Researcher: A tryptophan juts from a helix in the middle of this site, on a HEAT repeat domain-containing protein from Streptomycetaceae.

The target sequence is: MPWRCIEAAGEPGDPDTLRAALHWFGLRRRGPLERLTPLAAHPDPTVRRELVRAVQGWSTPGVADLLDGLAADPHPDVREAVADVRAL

The starting minibinder, our first template, is: HNSKYFIFALEILIFILEDAKNGISPSDKEELIELIRTALNVVKKRSGDSEASKKVIKILKEAEKAIKKEESEDVLESIIKKLRKLLKELIEND

Co-folded model of the target and the binder:
């Protein structure tokens, strides 16, 4: 199997590159949410946590639903990040 | 192989450059350069020998240079067109 579906399966990309891209989108206060949403299923919790931090303060439709899902994330650091951005 | 990774990465990179085409602050410039360098290191490590990865590396180097030199919107648009062409080729061959 040469390829994995990256959009639907939350296929792991390189965590370092993904965290850097998410950091950038957070600085810009905008990004392609429909392409980023599958990262909520990324196996590395630091990527999922950075996704939470990146979308903080975005007015894009769908962010609230994304954060609702991540509030129930199995990793406590991800859940804490959701609580932190919602307290602002 | 690995074209699914390149497709996702290309879509993200295109968005980043479209946004940057409209202007970035000096502090954002350095952050974008660091992002491009991170992406370059990953592509070189994972797939540096494939034709797709060679094209991506060449285009990323052009993007880094263009951002560092604060080149015109037209230069960034040319780079974006190369990425869209590569994306189309990868989708068609997948």
């Amino acid at each position: 199997m040469p390829w994995r579906c990256i959009e639907a399966a939350g296929e792991p990309g390189d965590p370092d590159t993904l965290r850097a891209a998410l950091h950038w989108f957070g600085l810009r206060r905008r990004g392609p949410l429909e392409r980023l949403t599958p990262l909520a299923a990324h196996p590395d919790p630091t990527v999922r946590r950075e996704l939470v931090r990146a979308v903080q303060g975005w007015s894009t439709p769908g962010v609230a639903d994304l954060l609702d899902g991540l509030a129930a994330d199995p990793h406590p650091d991800v859940r804490e990040a959701v609580a932190d951005v919602r307290a602002l | 192989h690995n074209s699914k990774y390149f497709i996702f990465a290309l879509e993200i990179l295109i968005f980043i450059l479209e946004d940057a085409k409209n202007g970035i602050s000096p502090s954002d410039k350095e952050e974008l350069i660091e992002l491009i360098r991170t992406a370059l290191n990953v592509v070189k490590k994972r797939s540096g020998d494939s034709e797709a990865s060679k094209k991506v590396i060449k285009i990323l180097k052009e993007a880094e240079k263009a951002i560092k030199k604060e080149e015109s919107e037209d230069v960034l648009e040319s780079i974006i067109k190369k990425l869209r062409k590569l994306l189309k080729e990868l989708i068609e061959n997948d």

Modeller: That is the target's Trp24, which meets the binder's first two helices and lies near target Phe25 and Arg28. Every structure and outcome here is computed, and none has been measured experimentally.

Researcher: Does Asn2His/Lys4Gly/Asp28Glu reduce the binder's affinity?

Modeller: No, predicted affinity increases, so this mutant becomes the template. Glu28, in the second helix, keeps aspartate's contact with target Trp24 and its salt bridge to target Arg28. His2 gives up asparagine's contact with target Trp3, and position 4 has no lasting partner either way. Glutamate's longer reach may help, but no substitution is isolated.

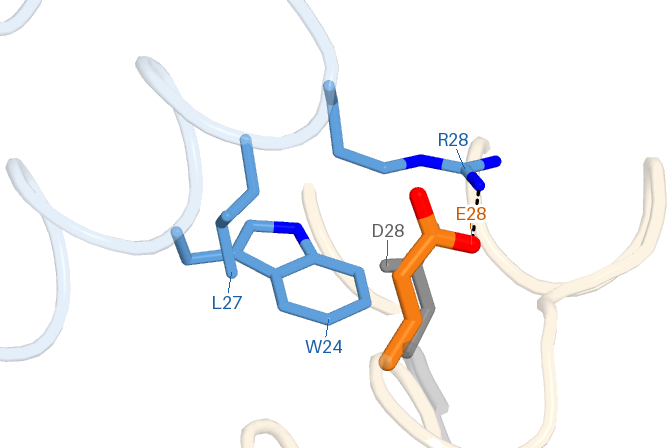
Asp28Glu beside target Trp24, Leu27 and Arg28, with the old side chain gray, the new one orange and target residues blue. Only one of the repeated predictions is pictured each time, with dashes for its possible hydrogen bonds; the text goes by what most predictions agree on, which may be fewer bonds.

Researcher: If Tyr5Trp/Glu31Ala were built, would it beat the template?

Modeller: Probably not; they are predicted to be even, and the template stays. In the first helix, Trp5 rests against target Glu11 and Gly13, where tyrosine only grazed Glu11. In the second, Ala31 gives up glutamate's packing against target Trp24 and Leu27. Gain and loss may cancel, or both may matter little.

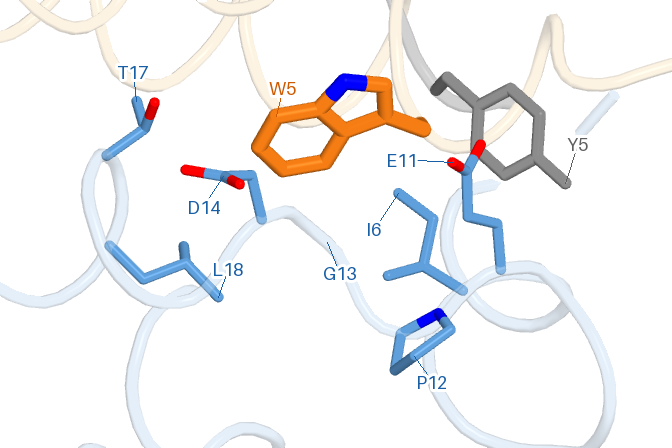
Tyr5Trp along the target loop from Glu11 to Asp14.

Researcher: Does His1Ser/Phe15Tyr give better affinity?

Modeller: Yes, better modelled affinity, and both are carried forward. Tyr15, in the first helix, keeps an aromatic ring against target Phe25, Gly31 and Pro32. Ser1 brushes target Ala9 and Gly10, where histidine had no partner. Binder Arg46 also gains a salt bridge to target Asp14, which could contribute.

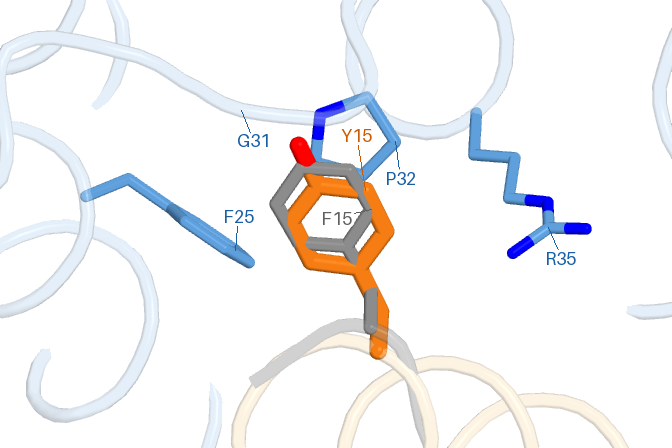
Phe15Tyr with target Phe25, Gly31, Pro32 and Arg35.

Researcher: Summarise the binding consequence of Tyr5Ala/Phe8Gln.

Modeller: Reduced binding is predicted, so neither is kept. Ala5 loses tyrosine's contact with target Gly13. Phe8, in the first helix, covered target Ile6, Leu18 and Leu39, while glutamine retains only Ile6. Uncovering those leucines is a plausible cost.

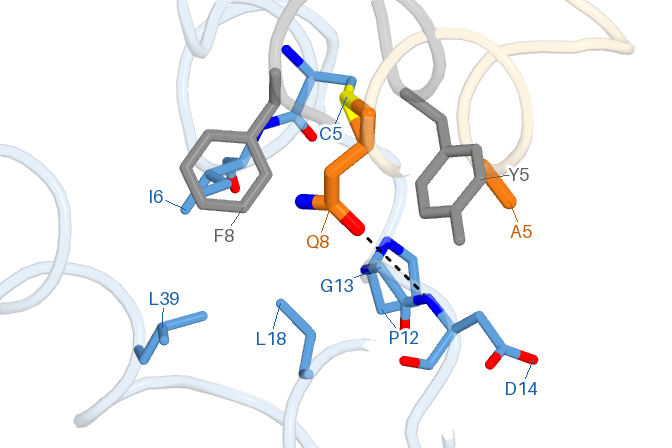
Phe8Gln and Tyr5Ala near target Ile6, Gly13, Leu18 and Leu39.

Researcher: Does Ser3Phe/Tyr5Ala lower affinity?

Modeller: No, computed affinity seems steady, and the template stands. Position 3, in the opening loop, stays clear of the target, and Ala5 only skims target Pro12 and Gly13. The ring at 5 looks dispensable, which points toward Phe8Gln as the previous mutant's problem.

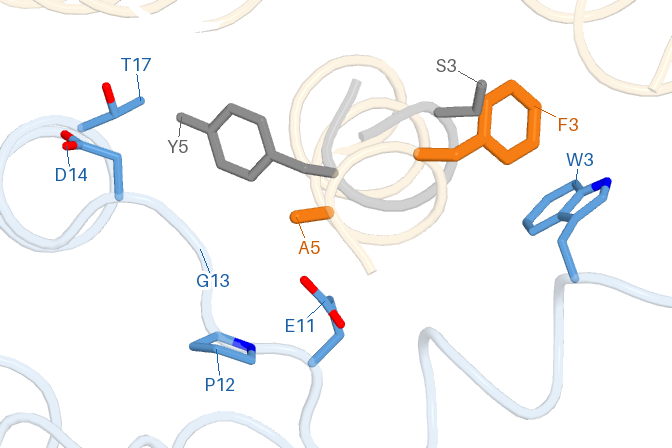
Tyr5Ala and Ser3Phe with target Trp3, Pro12 and Gly13.

Researcher: Would Ser3Phe/Asp19Glu, if built, outdo the template?

Modeller: Most likely, yes, by the predictions, and it becomes the template. Glu19, in the first helix, keeps the salt bridge to target Arg28 but loses the one to Arg30 and a backbone hydrogen bond. Phe3 still has no partner. Elsewhere, binder Ile12 and Tyr15 reach target Trp3, and Tyr5 hydrogen-bonds to target Asp14, backbone to backbone. That wider fit may explain the gain.

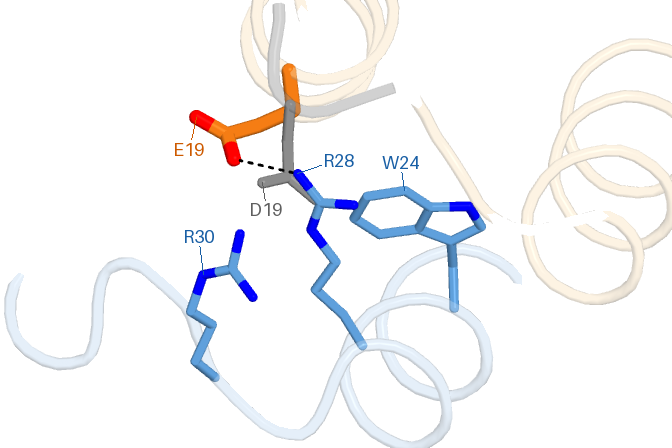
Asp19Glu with target Trp24, Arg28 and Arg30.

Researcher: Does Phe8Gln/Asn22Lys improve on this template's affinity?

Modeller: No, predicted affinity is far poorer, and we discard it. Phe8 lay against target Trp3, Cys5 and Leu39, whereas Gln8 keeps only Leu39. Position 22 makes no lasting contact either way. The binder settles differently, with its Glu11 and Ile12 leaving target Trp3 and its Tyr5 losing the backbone bond to target Asp14.

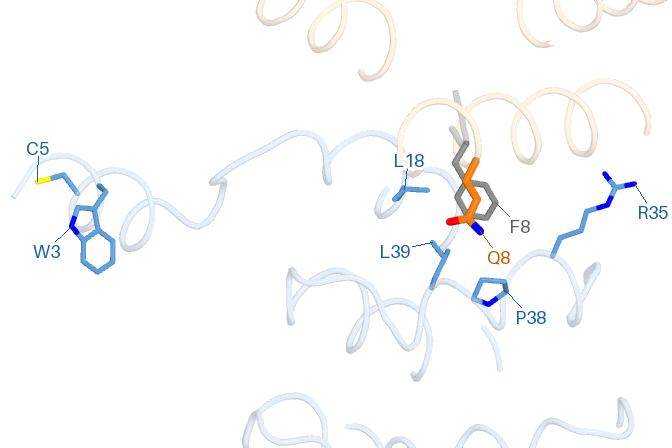
Phe8Gln with target Trp3, Cys5 and Leu39.

Researcher: What does Phe8Gln/Asp94Gln do to binding?

Modeller: It greatly reduces modelled binding, so the template holds. Gln8 again keeps only target Leu39, and the terminal residue loses its faint contact with target Ala9. The binder moves and sheds the same Trp3 and Asp14 contacts, suggesting that the shared Phe8Gln unsettles it in these mutants.

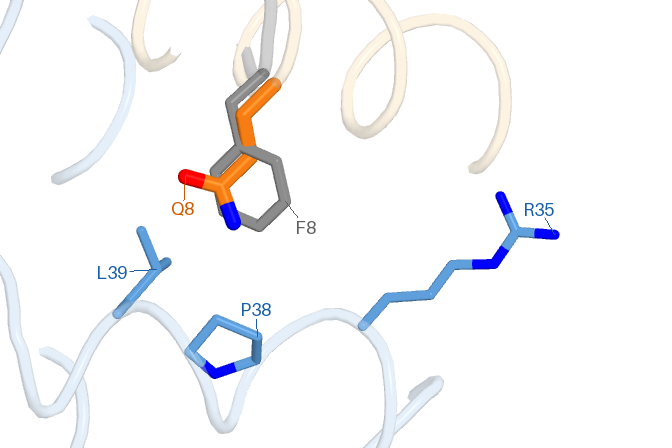
Phe8Gln near target Arg35, Pro38 and Leu39, with the old binder laid onto the new pose.

Researcher: Does Phe8Gln/Glu31Ala reduce affinity?

Modeller: No, predicted affinity rises, and this is the new template. Gln8 trades phenylalanine's partners for target Arg4 and Leu18, and hydrogen-bonds to the Arg4 backbone. Ala31 lies against target Trp24 instead of His23 and Leu27, and binder Glu19 also reaches Trp24. Perhaps the small alanine permits a seating in which glutamine's amide finds a partner. Neither substitution brought a gain in earlier combinations, so context seems decisive.

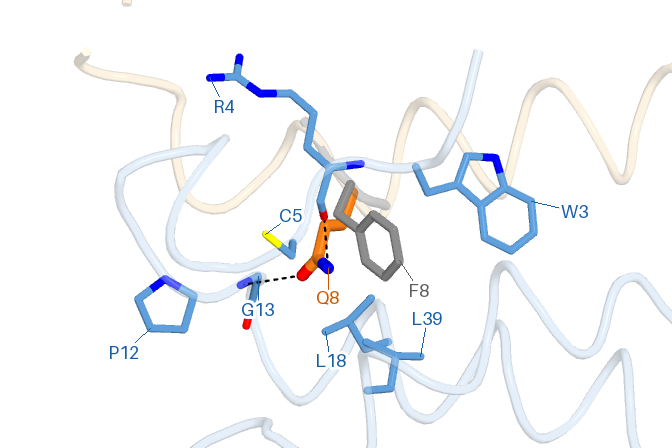
Phe8Gln with target Trp3, Arg4, Leu18 and Leu39.

Researcher: Suppose Tyr5Trp/Glu11Gln/Asp94Tyr were built. Would it come out ahead?

Modeller: Probably not; the prediction is a tie, and the template stays. Trp5 preserves the backbone hydrogen bonds to target Glu11 and Asp14. Binder Gln11, in the first helix, swaps target Trp3 and Arg4 for Ile6, while Tyr94 turns a faint contact with target Ala9 into packing and a hydrogen bond. These exchanges may balance.

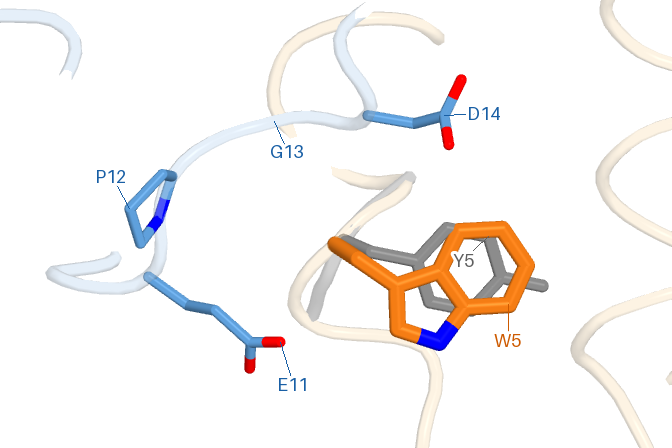
Tyr5Trp beside target Glu11, Pro12, Gly13 and Asp14.

Researcher: Does Ala9Gln/Glu19Gly give better affinity than the template?

Modeller: No, poorer computed affinity, so we drop it. Gln9, in the first helix, hydrogen-bonds to target Thr17, which alanine only grazed. Gly19 has a backbone bond to target Arg28 but forfeits the salt bridge and the Trp24 contact, and glycine tends to loosen helices. Binder Tyr5 loses its backbone bonds too. Those losses probably outweigh the gains.

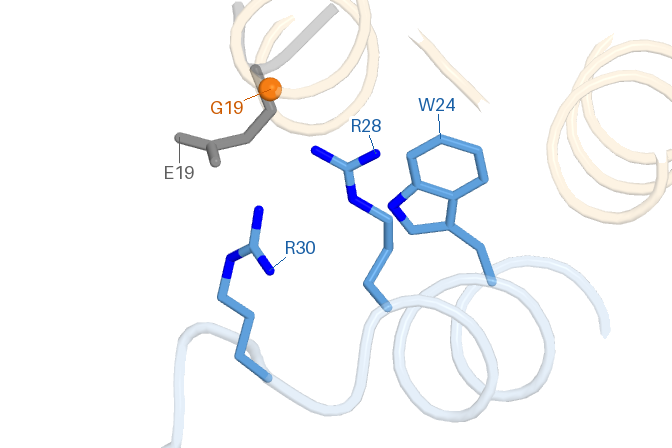
Glu19Gly with target Trp24, Arg28 and Arg30.

Researcher: Sum up the effect of Tyr5Trp/Gly23Asn on binding.

Modeller: Predicted binding is unaltered, as is the template. Trp5 keeps the backbone bond to target Asp14 but trades the one to target Glu11 for packing. Asn23, in the loop after the first helix, makes a backbone hydrogen bond to target Arg28, which glycine only brushed, without evident benefit.

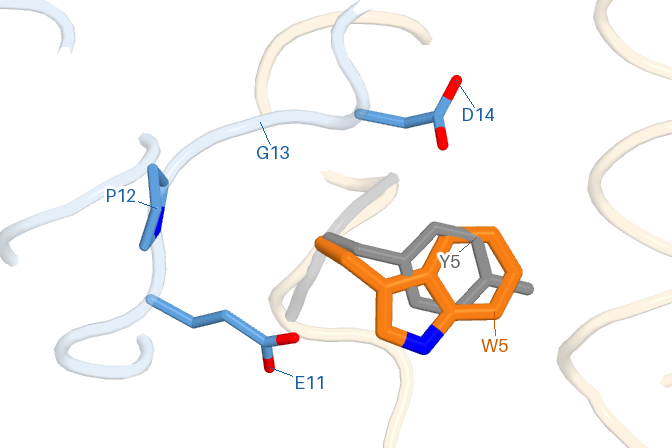
Tyr5Trp with the target's Glu11 to Asp14 loop.

Researcher: Does Ile12Ser/Glu28Met weaken affinity?

Modeller: Yes, modelled affinity decreases, and neither is kept. Ile12, in the first helix, nestled among target Trp3, Ala21 and Phe25, which small, polar serine scarcely reaches. Met28 still contacts target Trp24 and Arg28, but loses Leu27 and has no charge for the salt bridge. Either substitution could be responsible.

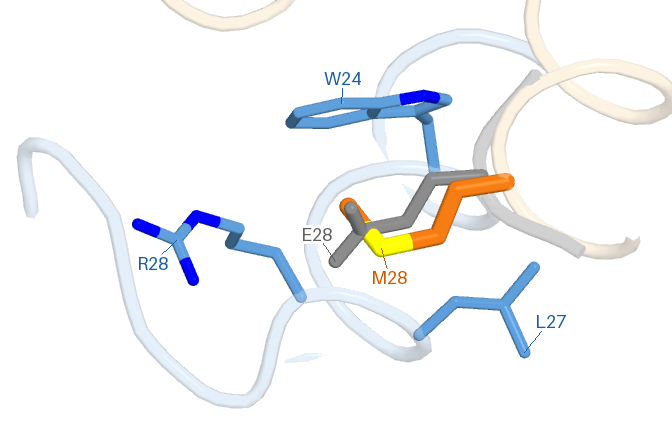
Glu28Met with target Trp24, Leu27 and Arg28.

Researcher: If built, would Ile7Thr/Ala31Leu beat the template?

Modeller: Probably not; it is expected to fall short, so the template remains. Thr7, in the first helix, loses isoleucine's contact with target Arg4. Leu31 adds target His23 and Leu27 to Trp24, but binder Glu19 comes away from Trp24. Bulk at 31 may disturb the seating, though the loss at 7 could equally be the cause.

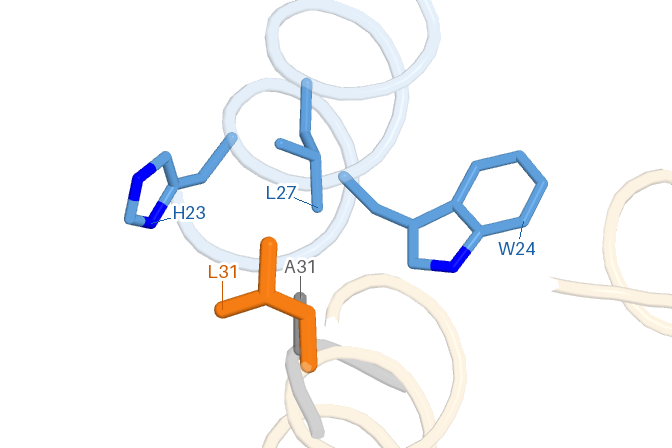
Ala31Leu with target His23, Trp24 and Leu27.

Researcher: Does Gln8Glu/Leu32Val bring better affinity?

Modeller: No, predicted affinity is about equal, and we keep the template. Glu8 lacks an amide donor, loses the hydrogen bond to target Arg4 and only skims Arg4 and Leu18. Position 32, in the second helix, grazes target Trp24 either way. So that hydrogen bond seems inessential, and cannot by itself explain the earlier gain.

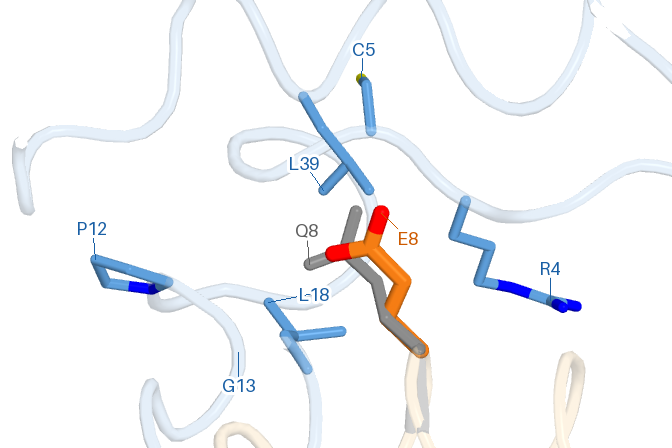
Gln8Glu with target Arg4, Gly13, Leu18 and Leu39.

Researcher: What is the binding consequence of Tyr5Phe/Ala9Gly?

Modeller: Unaltered binding is predicted, so the template stands. Phe5 loses the packing against target Asp14 but keeps both backbone hydrogen bonds, which need no hydroxyl. Gly9, like alanine, only brushes target Thr17 and Leu18.

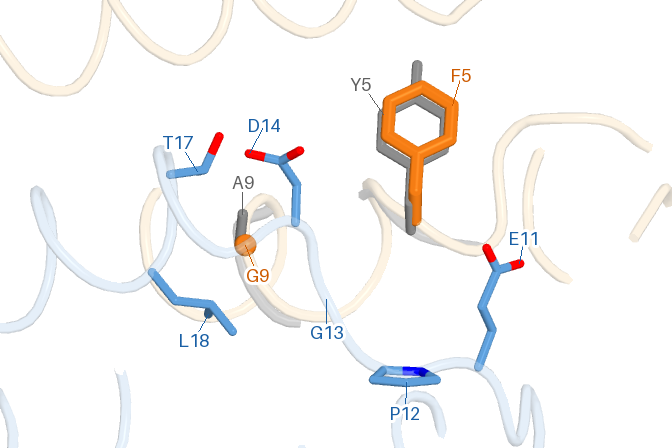
Tyr5Phe and Ala9Gly near target Glu11, Asp14, Thr17 and Leu18.

Researcher: Does Glu11Pro/Tyr15Glu/Ala39Lys reduce affinity?

Modeller: Yes, predicted affinity falls sharply, and we discard it. Pro11 loses target Trp3 and Arg4, and proline can disrupt a helix. Glu15 keeps target Pro32 and gains a salt bridge to Arg35, but abandons Trp3 and Phe25. Lys39, in the second helix, presses more closely against target Thr17. The binder repositions, plausibly because the first helix loses its hold on the target's aromatic rings.

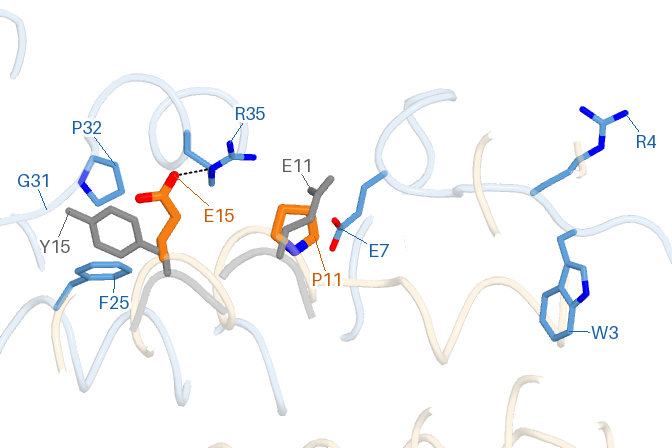
Tyr15Glu and Glu11Pro with target Trp3, Arg4, Phe25, Pro32 and Arg35.

Researcher: Which design is best overall?

Modeller: The template that took on Phe8Gln/Glu31Ala. Its interface is confidently modelled, and it is predicted to bind far better than the start.

Its sequence is: SHFGYFIQALEILIYILEEAKNGISPSEKEALIELIRTALNVVKKRSGDSEASKKVIKILKEAEKAIKKEESEDVLESIIKKLRKLLKELIEND

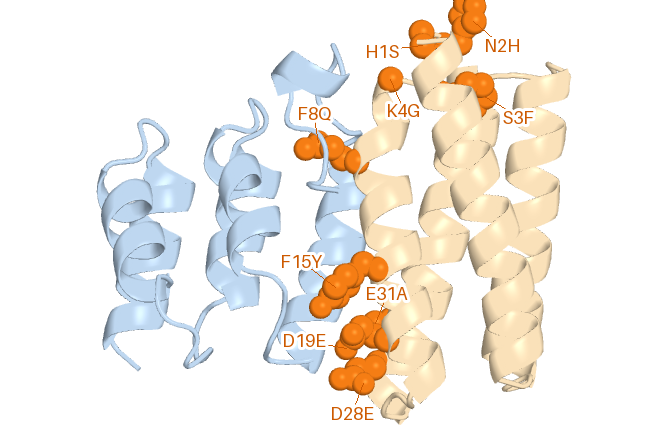
The whole final complex, with the target pale blue, the binder pale orange and side chains that differ from the start as orange spheres.

Researcher: What does this target want from a binder?

Modeller: The predictions favor nonpolar and aromatic side chains along the first helix: Ile12 and Tyr15 against target Trp3 and Phe25, and Ile16 against Trp24 and Phe25. They favor glutamates at 19 and 28, which lie against target Trp24 while pairing with Arg28. Binder Ile7, Gln8 and Glu11 meet target Arg4. From the second helix, Leu35, Thr38 and Val42 cover the target's Asp14 to Ala21 stretch, and Arg46 pairs with target Glu11 and Asp14.

Position 5 bonds through its backbone and tolerates varied side chains. Position 8 depends on context: phenylalanine is favored while 31 is glutamate, but glutamine works alongside Ala31, where glutamate at 8 is also tolerated.

With the caution that substitutions came in groups, the predictions argue against removing the charge at 19 or 28, shrinking Ile12, replacing the ring at 15 with an acid, putting proline at 11, or pairing a smaller residue at 7 with a bulkier one at 31.